The target is the nickel uptake substrate-specific transmembrane region from Planctomycetota.

Target sequence: MPMRILLCLMLIAPLAGCGGSDNDLQRVTGKITLDGQPLPDAFVVFAPKESGTTSYGRTDAEGVYEMMFSDDEKGAWVGENVVRISTGDVSMGSSAGAKEKVPAVYNVSSTLTADVAATGTNEFDFDLKSDAGRIVESDLARDGDESP

Starting minibinder: GVRKRARSLRRFARQMRRYIRRKRKEIKKIGSKKLRKKLRKKLRRQKKMYRYMYRYNLKRLLKKIAQ

Modelled complex:
């Protein structure tokens, strides 16, 4: 028993030091609707206010998303995040020619937040209204450039 | 703060480079020419998204430094 326990303790110590998840990144999922309808093919950004780097996600046909830090690592940074949701940004993987359906108060000048917890379930649903404000269309045939 | 944002941005860039390299190698091993073309096109779209995300986070970092 002692030799097997010793090996496990040595392996556990590197794993504890490796701590895979770092507690900086936590799984985040949710559902997005626009005017009560699932919003498919929406790009979702979580931008941490304090430290860390933005995470991104994309809604499926049912409006469901999961946040990714990278294609190899799931999650969004623990803490308060500003949330931005858009449908019309081709550079972010939207369909070519896709129209922006989401008002600026949800993307360019977003007021949405999500407080990602270090433990427990992180599910954030957003029920958006198309009449919440002006929709800023990217008419970028001219510039090809960018919203933030 | 600034140092943590810079560190996390370097982590992001490193992971993206690794992912693209790995995917390119995986696609090269696929026998079907048609499927290789399809997957390379998808990978180019993902590379564009990574460039956008990197630039966005770099802007955030530079804005924080200017404060």
């Amino acid at each position: 028993m002692p030799m097997r326990i010793l090996l496990c303790l040595m392996l556990i110590a590197p794993l504890a030091g490796c701590g895979g998840s770092d507690n900086d990144l936590q799984r985040v999922t949710g559902k997005i609707t626009l005017d009560g309808q699932p919003l498919p093919d929406a790009f979702v950004v979580f931008a941490p206010k304090e430290s860390g780097t933005t995470s991104y996600g994309r809604t499926d046909a049912e409006g469901v998303y999961e946040m990714m830090f990278s294609d190899d690592e799931k999650g969004a940074w623990v803490g308060e995040n500003v949330v931005r949701i858009s449908t019309g940004d081709v550079s972010m993987g939207s369909s070519a020619g896709a129209k922006e359906k989401v008002p600026a108060v949800y993307n360019v000048s977003s007021t949405l937040t999500a407080d990602v917890a270090a433990t427990g379930t992180n599910e954030f649903d957003f029920d958006l209204k198309s009449d919440a404000g002006r929709i800023v269309e990217s008419d970028l045939a001219r510039d090809g450039d960018e919203s933030p | 703060g600034v140092r943590k944002r810079a560190r996390s941005l370097r982590r992001f860039a490193r992971q993206m480079r690794r992912y693209i390299r790995r995917k390119r190698k995986e696609i090269k091993k696929i026998g079907s020419k048609k499927l290789r073309k399809k997957l390379r096109k998808k990978l180019r779209r993902q590379k564009k998204m990574y460039r956008y995300m990197y630039r966005y986070n770099l802007k955030r970092l530079l804005k924080k430094i200017a404060q």

All structures and binding changes described here are computational predictions, not measurements.

## Mutant 1: Gly1Ser

Gly1, at the binder's N-terminus, only grazes target Glu50 and Ser51. With serine in its place, predicted affinity is about the same. The serine makes equally little contact, and the starting design remains the parent, the sequence on which the next mutant is built.

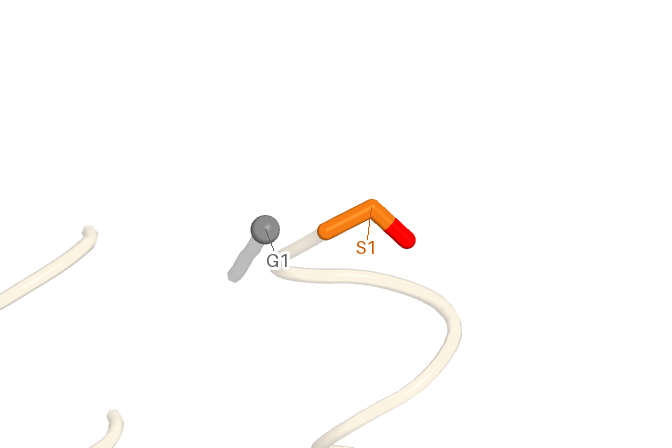
Gly1Ser, with no target residue near enough to draw; close-ups show the old side chain in gray, the new one in orange and target residues in blue. Dashes in these pictures mark polar contacts in a single prediction; some don't hold up in repeat predictions, and the text doesn't count them.

## Mutant 2: Arg11Phe

Arg11, on the binder's first helix, forms salt bridges with target Asp22 and Glu73 and rests against Phe69. Phenylalanine here is predicted to impair binding. The mutant cannot be placed reliably on the target, so its contacts are unknown. A rigid, nonpolar ring may be a poor match for this largely acidic patch.

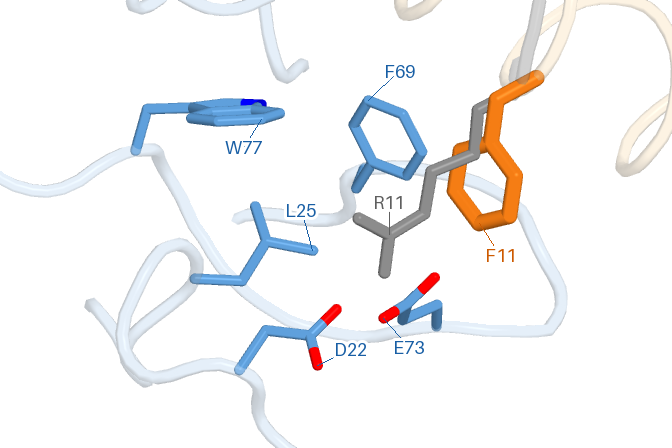
Arg11Phe, overlaid on the parent's pose, with target Asp22, Leu25, Phe69, Glu73 and Trp77.

## Mutant 3: Ser8Trp

Ser8 in helix 1 lies against target Gly52 and Trp77 and hydrogen bonds to both the backbone and side chain of Thr53. The tryptophan mutant is predicted to bind more weakly. Its pose is uncertain, but a site where serine reaches the target's backbone probably has little room for an indole ring.

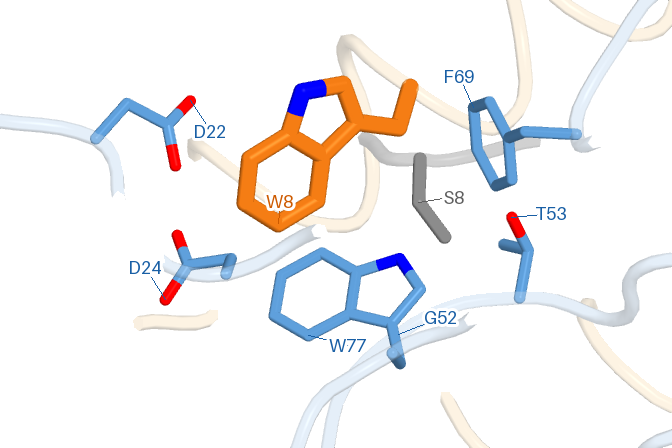
Ser8Trp, with target residues including Gly52, Thr53 and Trp77.

## Mutant 4: Gln15Tyr

Gln15 in helix 1 contacts target Phe69 and hydrogen bonds to Ser70 and Glu73. Replacing it with tyrosine is predicted to destabilize the complex. No dependable pose emerges, though a plausible cause is that the bulkier tyrosine cannot reproduce the hydrogen bonding of the glutamine amide.

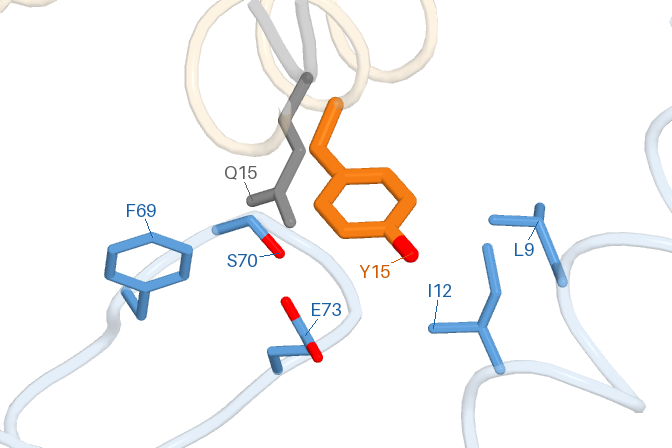
Gln15Tyr, with target residues including Phe69, Ser70 and Glu73.

## Mutant 5: Met53Leu

Met53, on the binder's second helix, sits against target Phe43. Leucine at this position is predicted to improve binding. It leans on the target's Tyr56 instead, while binder Arg60 loses touch with target Thr54. The branched, less flexible side chain may fit this aromatic surface better. This mutant becomes the parent.

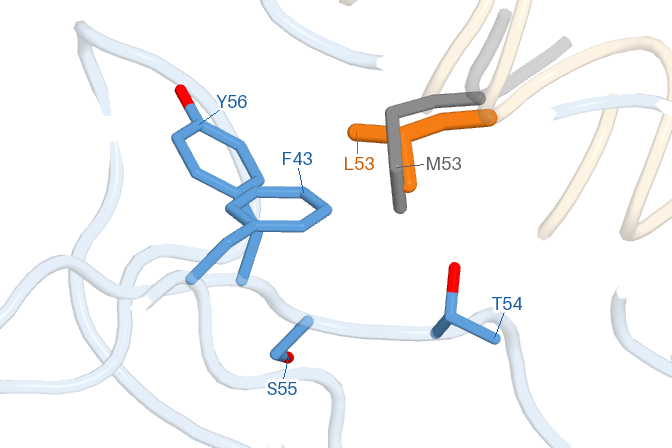
Met53Leu beside target Phe43, Thr54, Ser55 and Tyr56.

## Mutant 6: Gln46Lys

Gln46 in helix 2 hydrogen bonds to target Asp71. With lysine here, predicted affinity is much higher. Lys46 lies along Asp71 and forms a salt bridge with it, and this charge pairing probably drives the gain.

Contacts also appear elsewhere: the backbone of binder Gly1 hydrogen bonds to target Ser51, Leu53 reaches target Met92, and Arg60 returns to target Thr54. The new parent carries Gln46Lys/Met53Leu.

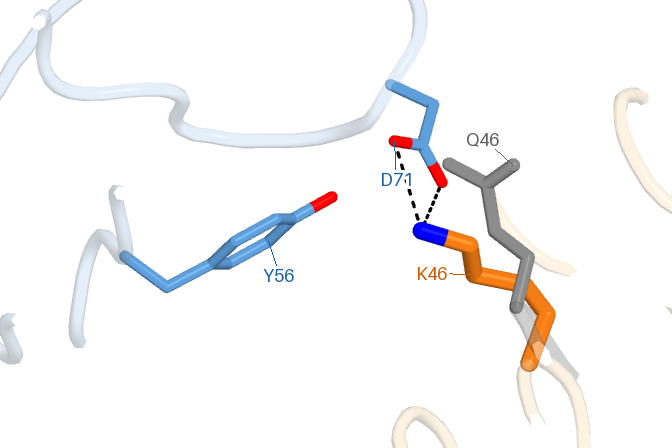
Gln46Lys beside target Tyr56 and Asp71.

## Mutant 7: Lys46Tyr

Tyrosine replaces the lysine that pairs with target Asp71. The mutant is predicted to bind much more weakly. The ring only brushes target Tyr56 and Asp71. Binder Tyr50 also loses its hydrogen bond to Asp71, and the Gly1 and Leu53 contacts gained with lysine disappear. Loss of the charge, perhaps compounded by the ring's bulk, is the likely cause.

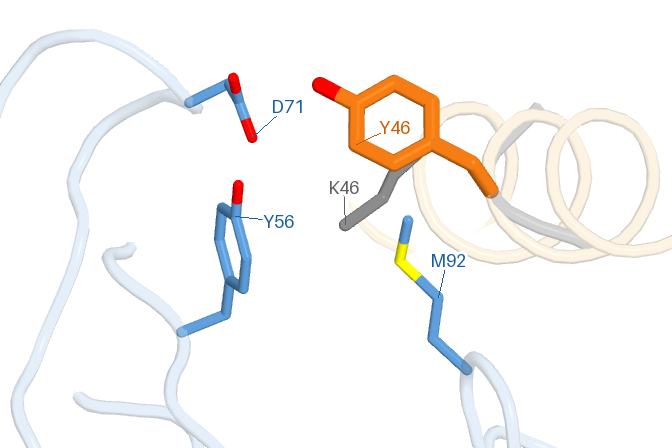
Lys46Tyr, with the parent overlaid on the mutant's pose, near target Tyr56, Asp71 and Met92.

## Mutant 8: Gly1Ser

The serine mutation recurs in a parent whose Gly1 backbone hydrogen bonds to target Ser51. Predicted binding is essentially unchanged. Ser1 lacks that bond and merely skims target Glu50 and Ser51, which suggests that this terminal contact contributes little. Glycine stays.

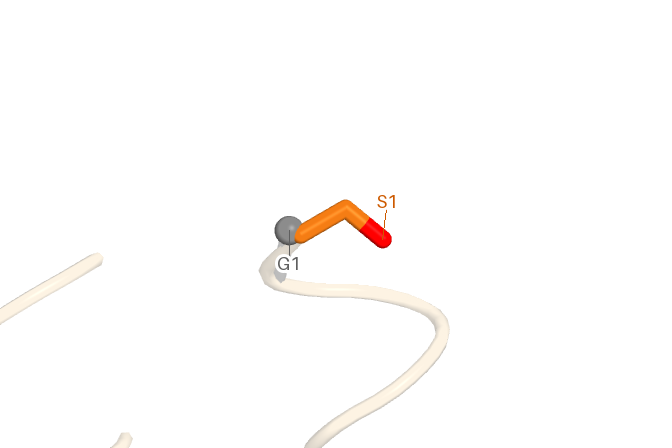
Gly1Ser, with the parent overlaid on the mutant's pose and no target residue close enough to show.

## Mutant 9: Lys64Asn

Lys64, near the end of helix 2, forms a salt bridge with target Glu50. Asparagine leaves predicted affinity about where it was. It makes no lasting contact with the target, and the hydrogen bond from binder Gly1 to target Ser51 is also lost. The salt bridge may be too exposed to water to add much. The parent is unchanged.

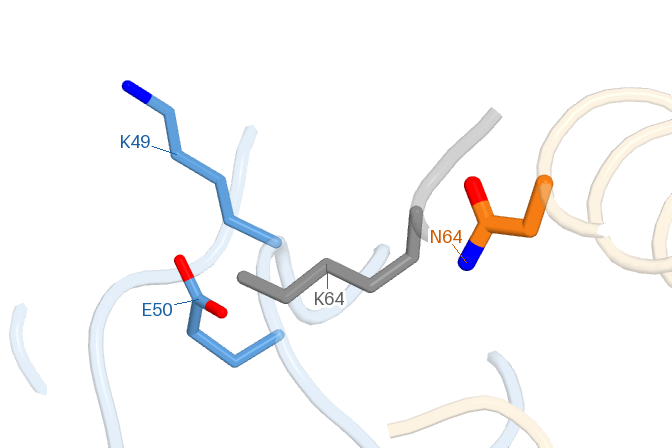
Lys64Asn near target Lys49 and Glu50.

## Mutant 10: Lys48Leu

Lys48 in helix 2 pairs with target Asp145. The leucine mutant is predicted to bind about as tightly as the parent and is not kept. Leu48 scarcely reaches target Ser91, binder Tyr56 loses its hydrogen bond to target Arg84, and Arg60 leaves target Thr54. This salt bridge, too, seems dispensable.

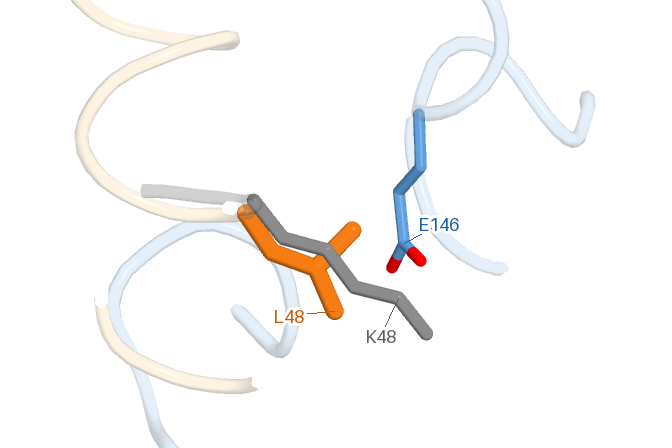
Lys48Leu, with the parent overlaid on the mutant's pose, near target Glu146.

## Mutant 11: Lys46Leu

Leucine takes the place of Lys46, which lies against target Asp71 and pairs with its charge. The mutation is predicted to impair binding severely. The pose is too uncertain to read contacts from. Since glutamine, tyrosine and leucine all fall well short of lysine, the site probably favors a positive charge.

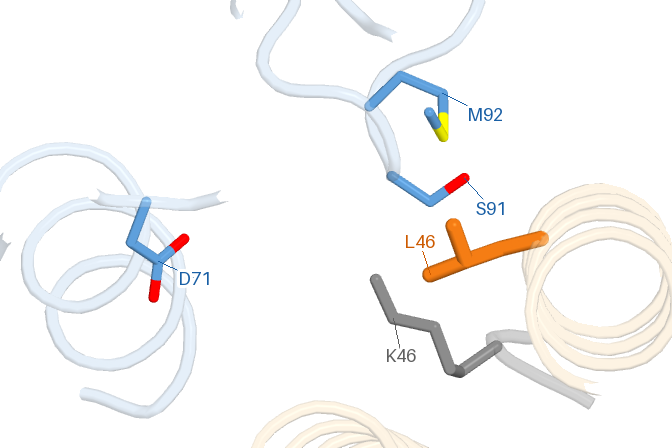
Lys46Leu with target Asp71, Ser91 and Met92.

## Mutant 12: Leu53Val

In the parent, Leu53 nestles against target Tyr56 and Met92. Shortening it to valine is predicted to destabilize the complex greatly. Val53 reaches neither residue and only grazes target Thr54, while binder Gly1 and Arg60 lose their respective contacts with target Ser51 and Thr54. Valine is probably too short to fill the space, and its β-branching is also less favorable in a helix.

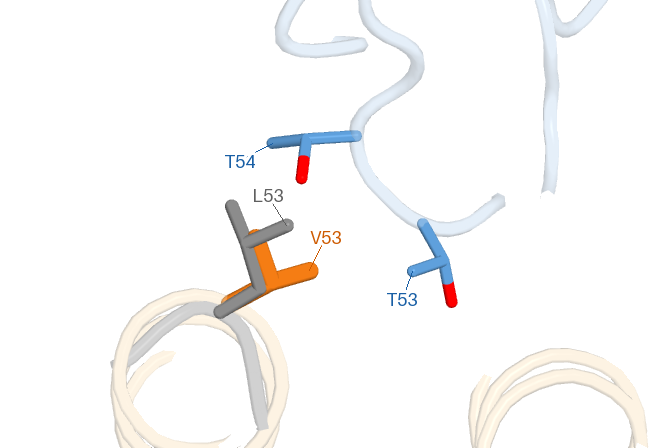
Leu53Val, with the parent overlaid on the mutant's pose, near target Thr53 and Thr54.

## Mutant 13: Arg60Gln

Arg60 in helix 2 hydrogen bonds to the backbone of target Pro48 and touches Thr54. Glutamine has little effect on predicted affinity. It finds no stable partner, and binder Tyr56 trades its hydrogen bond to target Arg84 for contact with Ala47. The arginine's contacts appear to be optional, though it stays in the parent.

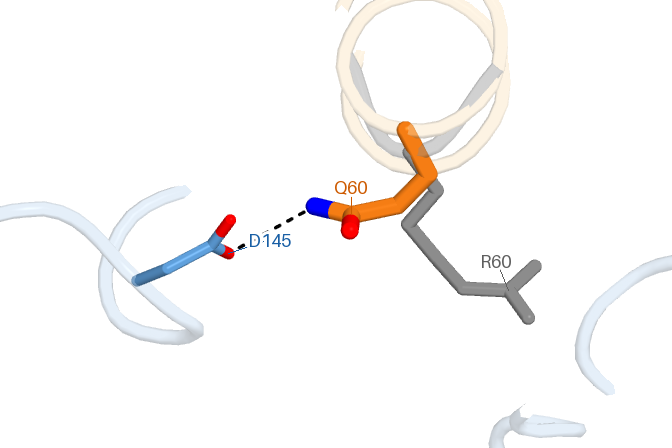
Arg60Gln, with the parent overlaid on the mutant's pose, near target Asp145.

## Mutant 14: Arg11Glu

This mutation reverses the charge of Arg11, which bridges to target Asp22 and Glu73 and rests on Phe69. Predicted binding is about the same, and the parent is retained. Glu11 keeps the Phe69 contact but sits near the like charge of Glu73.

Lost salt bridges are therefore unlikely to explain the Arg11Phe result. Position 11 may simply suit a flexible, polar side chain better than an aromatic ring.

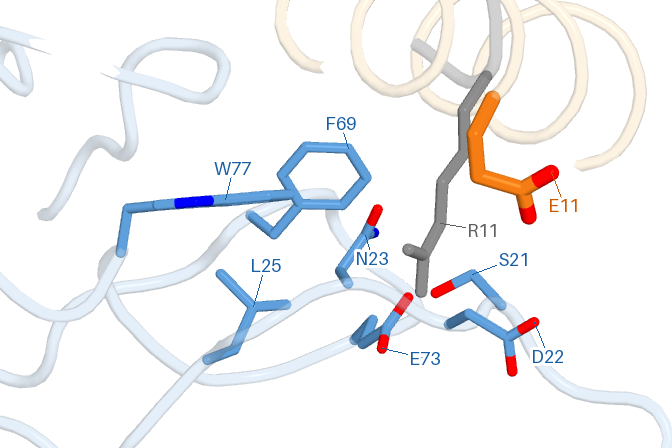
Arg11Glu among target residues including Asp22, Phe69 and Glu73.

## Mutant 15: Gln15Lys

Gln15 now lies against target Phe69 and Ser70 and hydrogen bonds to Ser70 and Glu73. With lysine, predicted affinity is lower. A salt bridge to Glu73 replaces those contacts, and binder Ser8 loses its hydrogen bonds to target Thr53.

Binder Leu53 and Tyr56 gain contact with target Val45, and the latter also with Ala47, apparently without compensating. Taken with Gln15Tyr, this suggests that the amide fits here in a way that neither charge nor bulk replaces.

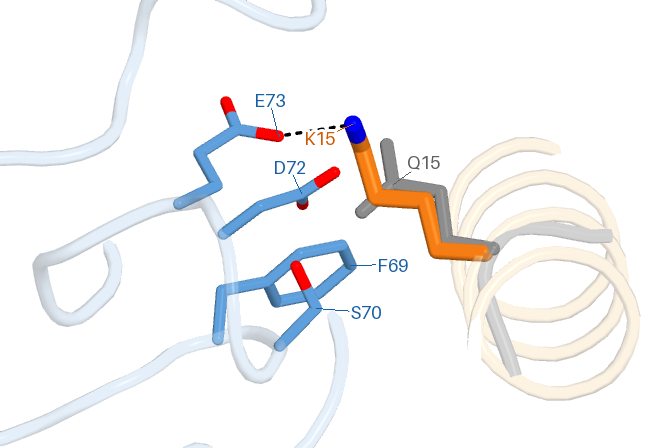
Gln15Lys, with the parent overlaid on the mutant's pose, near target Phe69, Ser70, Asp72 and Glu73.

## Mutant 16: Arg5Met

Arg5, early in helix 1, hydrogen bonds to the backbone of target Pro48, Lys49 and Glu50 and touches Ser51. The methionine mutant is predicted to bind more tightly. Met5 makes only glancing contact with target Glu50, Gly52 and Thr53, so its own contacts do not explain the gain.

The helix may settle differently. Binder Lys4 now meets target Trp77, and Ser8 gains packing against Thr53 and a hydrogen bond to Trp77. Meanwhile, binder Leu9 loses its backbone hydrogen bond to target Thr53, and Arg60 leaves target Thr54. Arg5Met is carried into the parent.

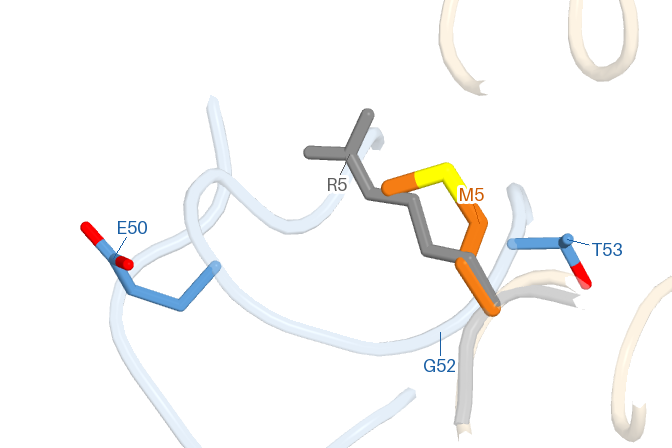
Arg5Met, with the previous parent overlaid on the mutant's pose, near target Glu50, Gly52 and Thr53.

## Mutant 17: Tyr50Asp

Tyr50, a turn along helix 2 from Lys46, hydrogen bonds to target Asp71. Aspartate here makes predicted affinity much lower. The mutation puts a negative charge next to Asp71, and binder Gln15 loses contact with target Phe69. Repulsion and removal of the tyrosine probably both contribute, but this mutant cannot separate them.

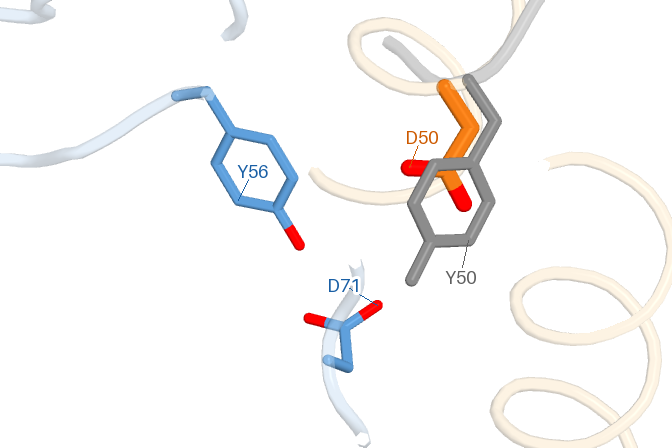
Tyr50Asp beside target Tyr56 and Asp71.

## Mutant 18: Tyr19Arg

Tyr19 in helix 1 touches target Asp71 and hydrogen bonds to it. Arginine is predicted to leave binding much as it is. Arg19 forms salt bridges with target Asp71 and Asp72, while binder Phe12 and Tyr50 gain packing against target Ser70 and Asp71, respectively. The extra charge may add little because binder Lys46 and Arg22 already pair with these aspartates. Tyrosine stays.

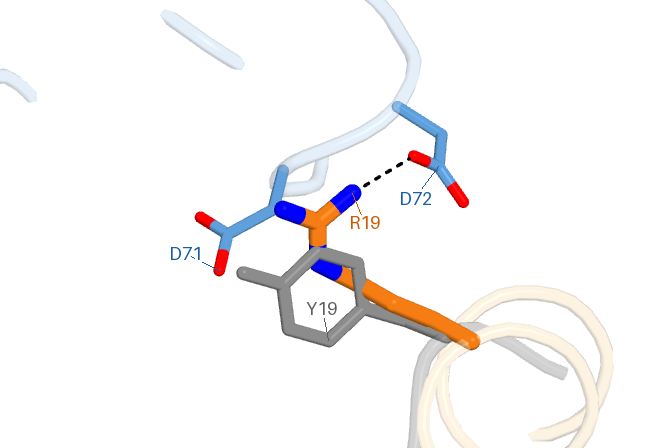
Tyr19Arg beside target Asp71 and Asp72.

## Mutant 19: Tyr56Phe

The binder's Tyr56, in helix 2, rests on target Thr54 and hydrogen bonds to Arg84. Removing its hydroxyl makes no appreciable difference to predicted affinity. Phe56 lies against both Thr54 and Arg84, suggesting that the ring is sufficient. The mutation is not carried forward.

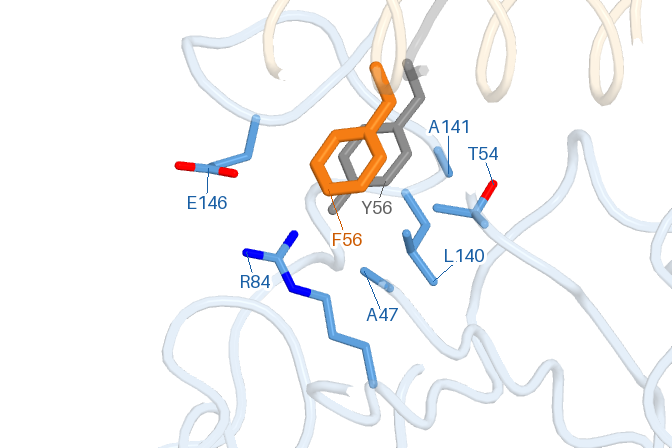
Tyr56Phe among target residues including Ala47, Thr54 and Arg84.

## What the target wants from a binder

The best design is Arg5Met/Gln46Lys/Met53Leu. It is predicted to bind far more tightly than the starting design, and its interface is modelled with confidence.

Final sequence: GVRKMARSLRRFARQMRRYIRRKRKEIKKIGSKKLRKKLRKKLRRKKKMYRYLYRYNLKRLLKKIAQ

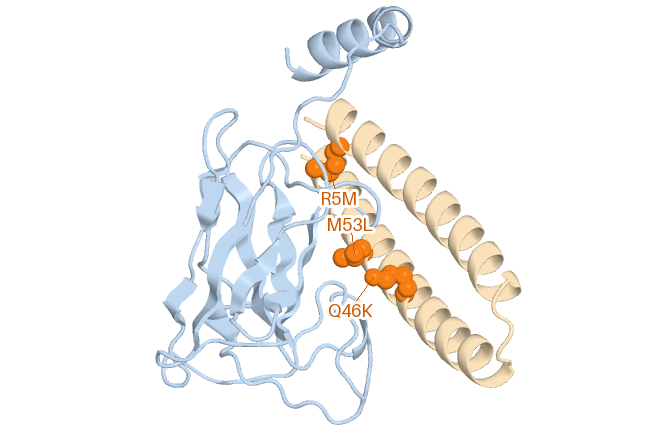
The final complex, with the target in pale blue, the binder in pale orange and the side chains that differ from the start as orange spheres.

The predictions favor a binder whose second helix complements target Asp71 and the nearby hydrophobic surface. That means lysine at position 46 for the salt bridge, a hydrogen-bonding tyrosine rather than aspartate at 50, and leucine at 53 against target Tyr56 and Met92.

On the first helix, they favor a small, polar serine at 8 against target Gly52, Thr53 and Trp77, and glutamine at 15 to bond with target Ser70 and Glu73. Methionine is preferred to arginine at 5, possibly through an indirect effect. Binder Phe12 contacts target Phe69 and Asn57 hydrogen bonds to target Thr54, but neither position is tested by a mutation.

The changes predicted to be harmful are an uncharged residue at 46, aspartate at 50, the shorter valine at 53, lysine at 15, and aromatic rings at 8, 11 or 15. Positions 1, 19, 48, 56, 60 and 64 tolerate the mutations tried. Salt bridges alone are a poor guide to predicted affinity: the one at 46 accompanies a large gain, whereas removing those at 11, 48 or 64, or adding them at 19, changes little.